Side-chain swaps in a nanobody modelled against a Mob1/phocein family protein

An arginine on a loop of the target, a Mob1/phocein family protein from Strongyloidea, lay against CDR3 of the starting nanobody. Nearby, a tyrosine-bearing stretch and a group of basic helical residues faced CDR2. All structures and outcomes were computed, not measured.

Target sequence: MYGVIAEVCTKQSCPTMSGGSKYEYLWQDGAEYKKPTRVAAPDYMMLLMDWIEVRINDENIFPTSTNVPFPKDFRQICKKILTRLFRVFVHVYIHHFDRLVDIGAVCFVP

Starting nanobody: EVQLVESGGGLVQAGDSLRLSCTASGRTDSIVAMAWFRQAPGKEREFVSVIYLFDGDSDYADSVRGRFSISADSAKNTVYLQMNSLKPEDTAVYYCAVLEPSGSSTAFGEDLFKHWGQGTQVTVSS

Folding the sequences together gives this model.
Amino acid sequence: MYGVIAEVCTKQSCPTMSGGSKYEYLWQDGAEYKKPTRVAAPDYMMLLMDWIEVRINDENIFPTSTNVPFPKDFRQICKKILTRLFRVFVHVYIHHFDRLVDIGAVCFVP
Amino acid sequence: EVQLVESGGGLVQAGDSLRLSCTASGRTDSIVAMAWFRQAPGKEREFVSVIYLFDGDSDYADSVRGRFSISADSAKNTVYLQMNSLKPEDTAVYYCAVLEPSGSSTAFGEDLFKHWGQGTQVTVSS
Repeated sequence: MYGVIAEVCTKQSCPTMSGGSKYEYLWQDGAEYKKPTRVAAPDYMMLLMDWIEVRINDENIFPTSTNVPFPKDFRQICKKILTRLFRVFVHVYIHHFDRLVDIGAVCFVP
Repeated sequence: EVQLVESGGGLVQAGDSLRLSCTASGRTDSIVAMAWFRQAPGKEREFVSVIYLFDGDSDYADSVRGRFSISADSAKNTVYLQMNSLKPEDTAVYYCAVLEPSGSSTAFGEDLFKHWGQGTQVTVSS
């Protein structure tokens, strides 16, 4: 899905990470983006996937040993990951719906 | 047109807590996020925290992460900043600001926020 959407979701077509005319999301990660930063939607998606990957691979969040407990804030971390991932689905659904129909990810219903 | 009114500032001692509030009025239907910035004497205005009103997600500057907590009451168009374990370094004027959707311009930090409150003074003594 991500690679197929990249053909239509570009810096030119989607210069902000938005959901329709009412919602916009700024990127911030405490590293290269210490301040809230406006980025194009494809850049936001790439940054987010890297951010998620770092967290999924962090043994202090997702332990690889059955003897190591999850952190106290595990649910909050998971909620933040899912909340931010949902932004990607909202953007794609609102702004790239025709592409979703073309690849068979959704049914077109009159 | 959006108007922002901050409250809750004051003089406290190190280790104390304060809760700031900011109420938005006027044309609030286009507000995407509300944020807190602060400006210490002789320094530039710096980002403190943001909350996105649609999904409740929030973020913080590293200097306040773990000590400050941002929340919103959408029924009252009000955002709160709970400031715990205050330090003298937190002394500043705290400003509420709003993010509205805008065109394709690239910007960051305070330049992204169009409407600002008048600020509320927080002073933390040793």

Residues were numbered sequentially along each chain, not by an antibody scheme. Every swap was made in the binder, on the best design so far, called the current lead.

Trial 1. Y52→F/S102→G altered CDR2 and CDR3. Y52 had rested on target Y25 and hydrogen-bonded to the L26 backbone, while S102 had hydrogen-bonded to target R38. The predicted effect on binding was strongly negative. The variant had no reliable docked arrangement and was dropped. Each swap removed a hydroxyl, so lost hydrogen bonding was a plausible cause, though neither was tested alone.

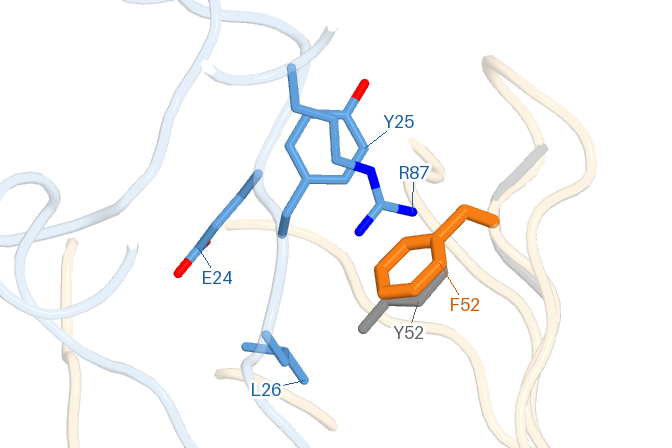
Y52→F, laid onto the earlier design's pose, near target E24, Y25, L26 and R87, with the old side chain gray, the new one orange and target residues blue. Dashes in these pictures mark polar contacts in a single prediction; a bond that most other predictions lack is treated as absent in the text.

Trial 2. D59→I replaced a CDR2 aspartate that lay against target Q28 and formed a salt bridge with R84. The variant was predicted to bind about as well as the current lead and was not kept. Isoleucine still met Q28, but the salt bridge disappeared, as did hydrogen bonds from binder Y60 to target Q28 and binder S102 to target R38. The charge therefore appeared dispensable when a nonpolar side chain covered Q28.

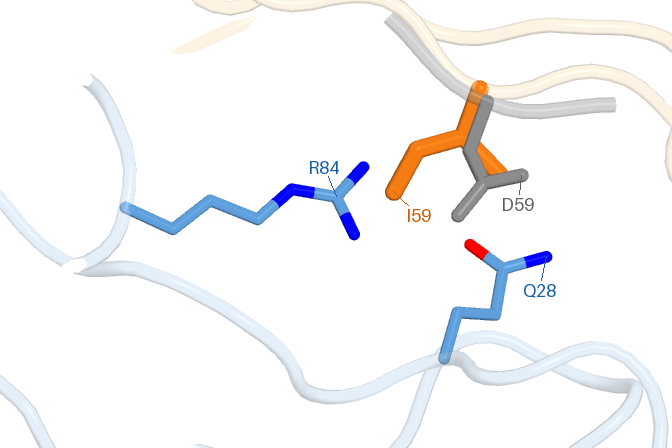
D59→I beside target Q28 and R84.

Trial 3. D59→S shortened the same neighbor of target Q28 and R84. The calculations indicated that it disfavored complex formation, and D59 stayed. Serine only grazed both residues, and the same two hydrogen bonds were lost. Comparison with isoleucine suggested that giving up the Q28 packing as well as the charge caused the decline.

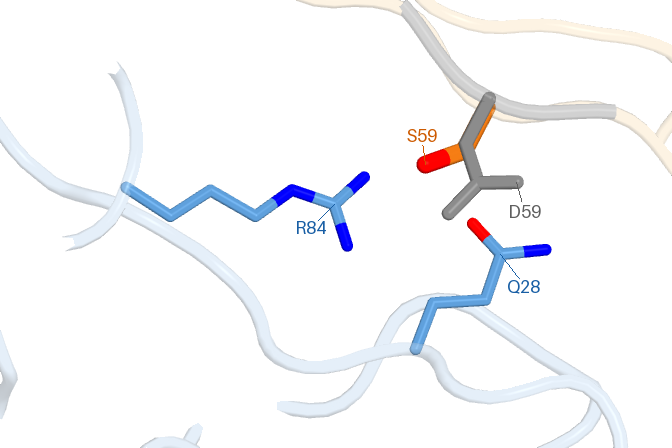
D59→S beside target Q28 and R84.

Trial 4. S104→R/A107→L enlarged two CDR3 residues. S104 had no persistent target contact, and A107 shared a backbone-to-backbone hydrogen bond with target R38. The predicted verdict was an equivalent binder, which was not adopted. R104 found no stable partner, and L107 only brushed R38. The added bulk seemed to offer nothing, and losing the backbone bond carried no evident cost.

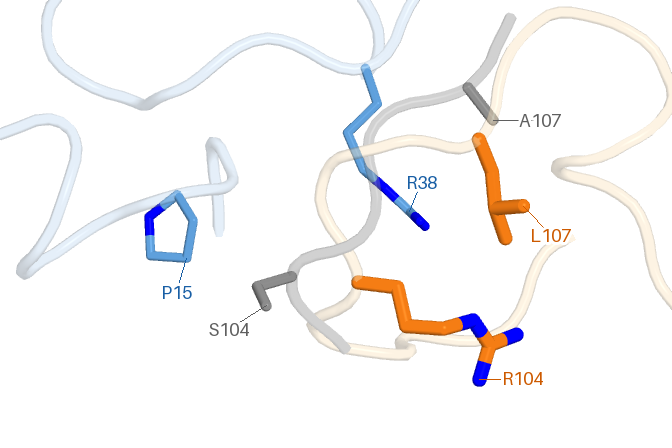
S104→R/A107→L near target P15 and R38.

Trial 5. F54→G/S102→N removed a CDR2 ring that leaned on target Y23 and replaced the serine bonded to target R38. Modelling placed the variant above the current lead, and both swaps were carried forward. G54 scarcely reached Y23, and the N102 backbone hydrogen-bonded to target E24. The binder's S104 backbone gained a bond to R38, while P101 left target K22. CDR3 may have settled more favorably, but the gain could not be assigned to either swap.

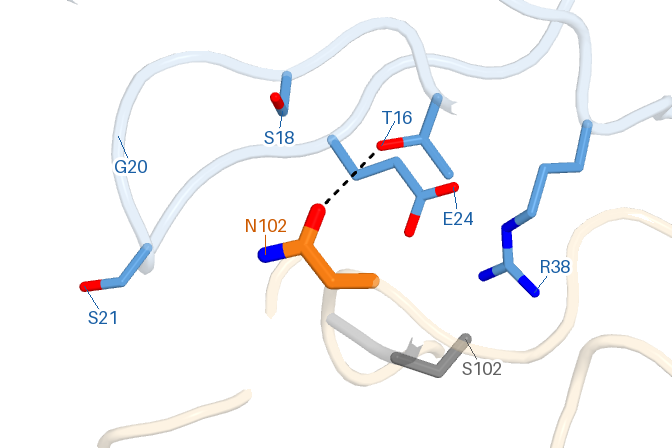
S102→N among target T16, S18, G20, S21, E24 and R38.

Trial 6. V32→F/A107→G changed a CDR1 valine that sat against target Y23 and E24, and an alanine that by now hardly met target R38. The pair made for a better predicted binder and became the current lead. F32 also reached target Y25, and G107 restored the backbone bond with R38. Binder E100 replaced S104 as a backbone partner of R38, P101 returned to target K22, and binder D62 paired with target K34, although L112 left target P36. Glycine's flexibility may have helped CDR3 fit, but its share was not isolated.

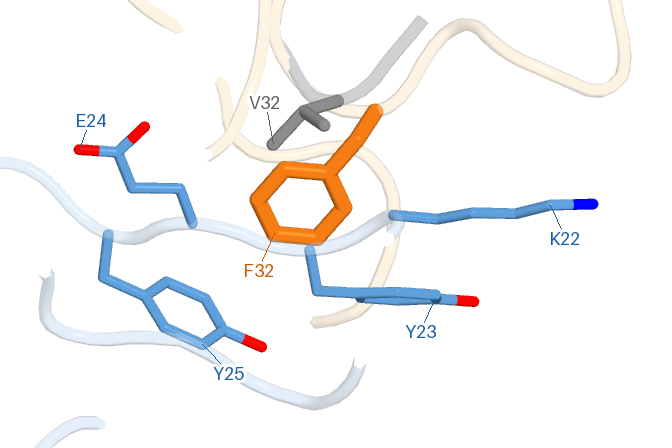
V32→F beside target K22, Y23, E24 and Y25.

Trial 7. F32→I/D59→L replaced the ring on target Y23, E24 and Y25 and the aspartate at target Q28 and R84. The computed effect on binding was strongly negative, and both swaps were discarded. No dependable pose emerged, so contacts could not explain the result. Position 59 had tolerated isoleucine, which cast suspicion on I32, though leucine's different shape could also have mattered.

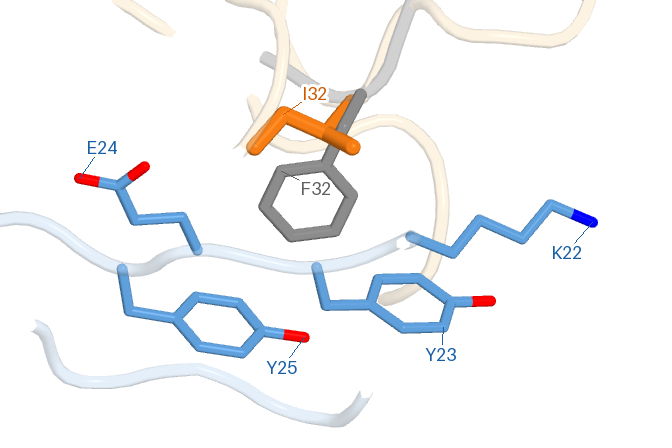
F32→I beside target K22, Y23, E24 and Y25.

Trial 8. F32→A cut the ring that covered target Y23, E24 and Y25 down to a methyl group. The variant was predicted to be a stronger binder and became the current lead. A32 kept Y23 and E24, while binder Y52 gained packing on target L26 and binder P101 on Y23. The D62 salt bridge, the E100 bond and a bond from N102 to the target's S21 backbone were lost. The smaller residue probably let neighboring loops seat more closely.

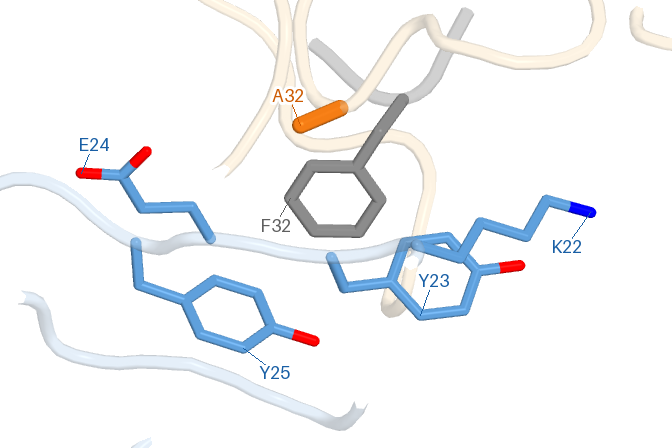
F32→A beside target K22, Y23, E24 and Y25.

Trial 9. A32→I enlarged the side chain facing target Y23 and E24. The calculations indicated that it strongly disfavored complex formation, and A32 was retained. Isoleucine touched the same residues, but binder Y52 lost its packing on target L26, Y60 its bond to Q28 and P101 its contact with K22. Because the larger phenylalanine had been accommodated, branching close to the backbone seemed a likelier problem than size alone.

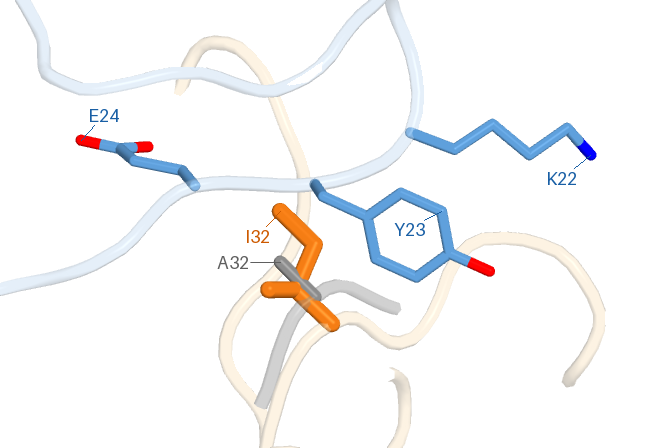
A32→I beside target K22, Y23 and E24.

Trial 10. G54→P/G107→R replaced two glycines, the first in marginal contact with target Y23 and Y25, the second backbone-bonded to target R38. The predicted verdict was an impaired binder, and both glycines stayed. P54 packed against Y23, R107 kept the backbone bond, and binder P101 reached target S21. However, binder G103 and S105 lost their backbone bonds to R38, and Y52 its packing on target L26. Stiffer loops or a positive charge near R38 could have been responsible.

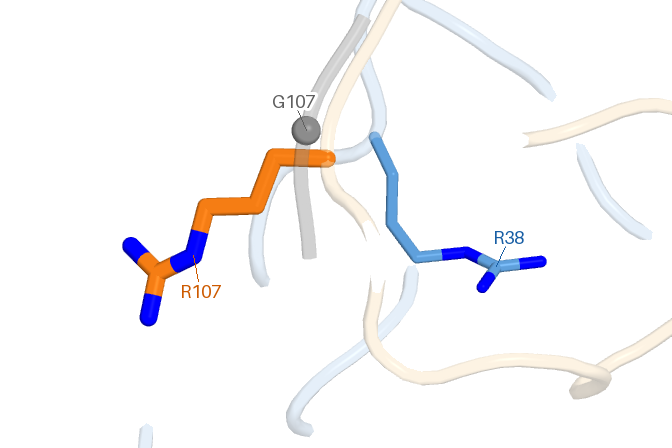
G107→R beside target R38.

Trial 11. N102→P/G107→S altered two CDR3 contacts. In the current lead, N102 hydrogen-bonded to target T16, S18 and the G20 backbone, and through its own backbone to E24. G107 paired with the backbone of target R38. Modelling placed the variant far below the current lead, and it was dropped. No credible pose was found. Proline lacks both a polar side chain and a backbone NH, so it probably dismantled the N102 network, though S107 may have contributed.

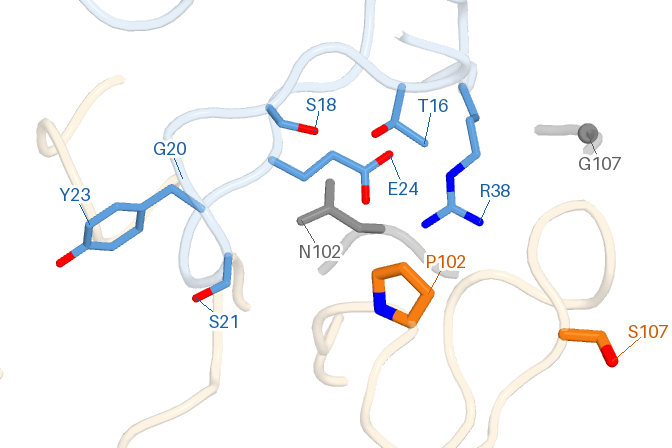
N102→P/G107→S, laid onto the earlier design's pose, near target T16, S18, G20, E24 and R38.

Trial 12. S105→A removed the hydroxyl from a CDR3 residue whose backbone bonded to target R38. It made for an essentially unchanged binder in the prediction and was not kept. A105 formed the same bond, consistent with a contact that needed no hydroxyl.

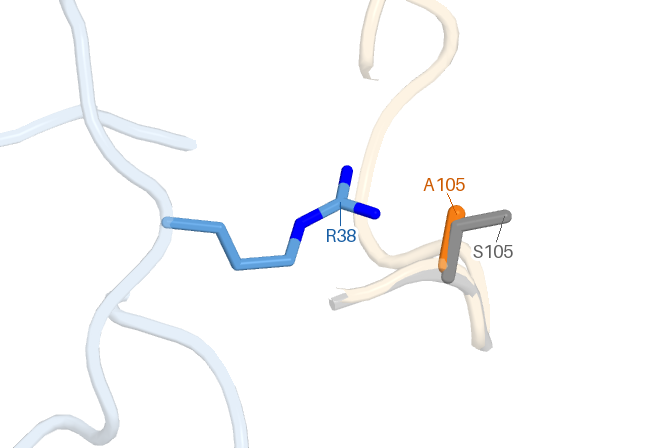
S105→A beside target R38.

Trial 13. F108→Q put an amide in place of a CDR3 ring lying on target K35 and T37. The predicted effect on binding was neutral, so F108 remained. Glutamine covered both residues and hydrogen-bonded to T37, and binder D62 regained its salt bridge with target K34. This partly polar patch apparently accepted either side chain, and the extra bonds brought no net gain.

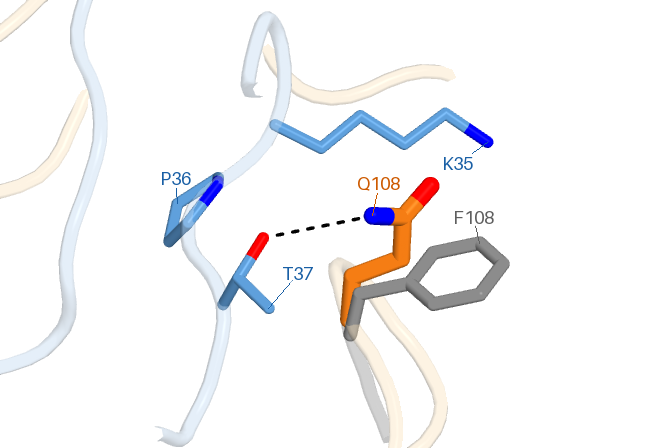
F108→Q beside target K35, P36 and T37.

Trial 14. S104→G deleted the side chain of a residue that only skimmed target R38. The variant was predicted to be an equally effective binder and was not adopted. G104 was just as peripheral, which, with the earlier arginine result, suggested a permissive position.

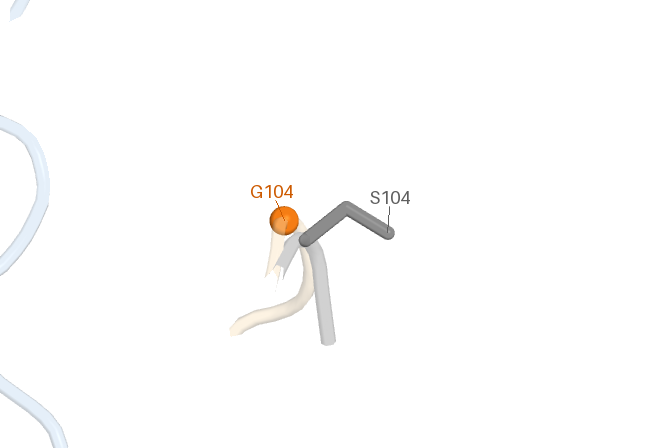
S104→G, with no target residue close enough to be drawn.

Trial 15. A32→V/N102→S restored two starting residues. A32 had touched target Y23 and E24, and N102 had bonded to target T16, S18, G20 and E24. The calculations indicated that the pair disfavored complex formation, and the current lead stood. V32 met target K22 and Y23. S102 kept only the E24 bond and leaned on target R38. Binder S105 reached target P15, but P101 left K22 and Y23, and G103 lost its bond to R38. Both valine's branching and serine's shorter reach were plausible causes.

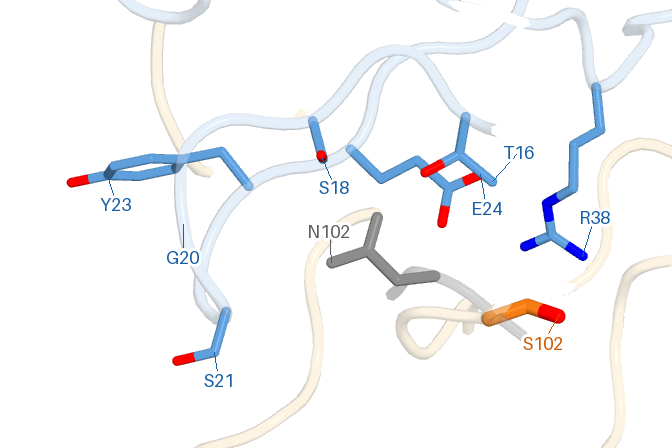
N102→S among target T16, S18, G20, E24 and R38.

Trial 16. E100→L removed a CDR3 charge that made only glancing contact with target E24 and R38. The predicted verdict was an equivalent binder, and E100 stayed. Leucine was similarly detached, so this side chain probably contributed little.

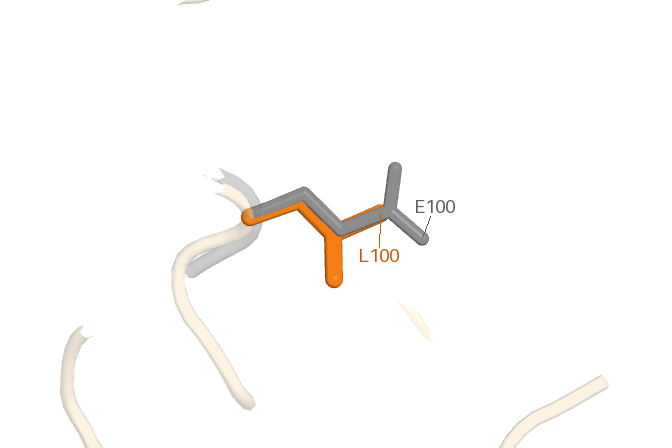
E100→L, with no target residue close enough to be drawn.

The best design overall came from trial 8 and carried V32→A/F54→G/S102→N/A107→G. It had a confidently modelled interface and was predicted to bind far better than the starting nanobody.

Final sequence: EVQLVESGGGLVQAGDSLRLSCTASGRTDSIAAMAWFRQAPGKEREFVSVIYLGDGDSDYADSVRGRFSISADSAKNTVYLQMNSLKPEDTAVYYCAVLEPNGSSTGFGEDLFKHWGQGTQVTVSS

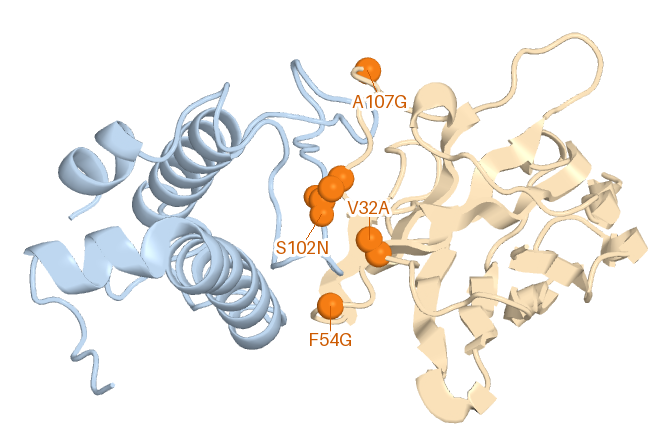
The final complex, with the target pale blue, the binder pale orange and side chains that differ from the start as orange spheres.

The predictions favored a binder with alanine at 32, against target Y23 and E24, and asparagine at 102, reaching target T16, S18 and G20. They favored a flexible CDR3 whose backbone met target R38 at positions 103, 105 and 107, with glycine at both 107 and CDR2 position 54, though neither glycine nor N102 was tested alone. The best model kept binder Y52 on target Y25 and L26, with L99, L112 and F113 also covering L26. Binder D55 and D57, never varied, supplied negative charge to the patch formed by target K80, R84 and R87. Position 59 accepted aspartate or isoleucine against target Q28, while 100, 104, 105 and 108 tolerated the swaps tried. The clearest choices to avoid were isoleucine at 32 and serine at 59. Paired swaps also argued against proline at 54 or 102 and against removing the hydroxyl of Y52.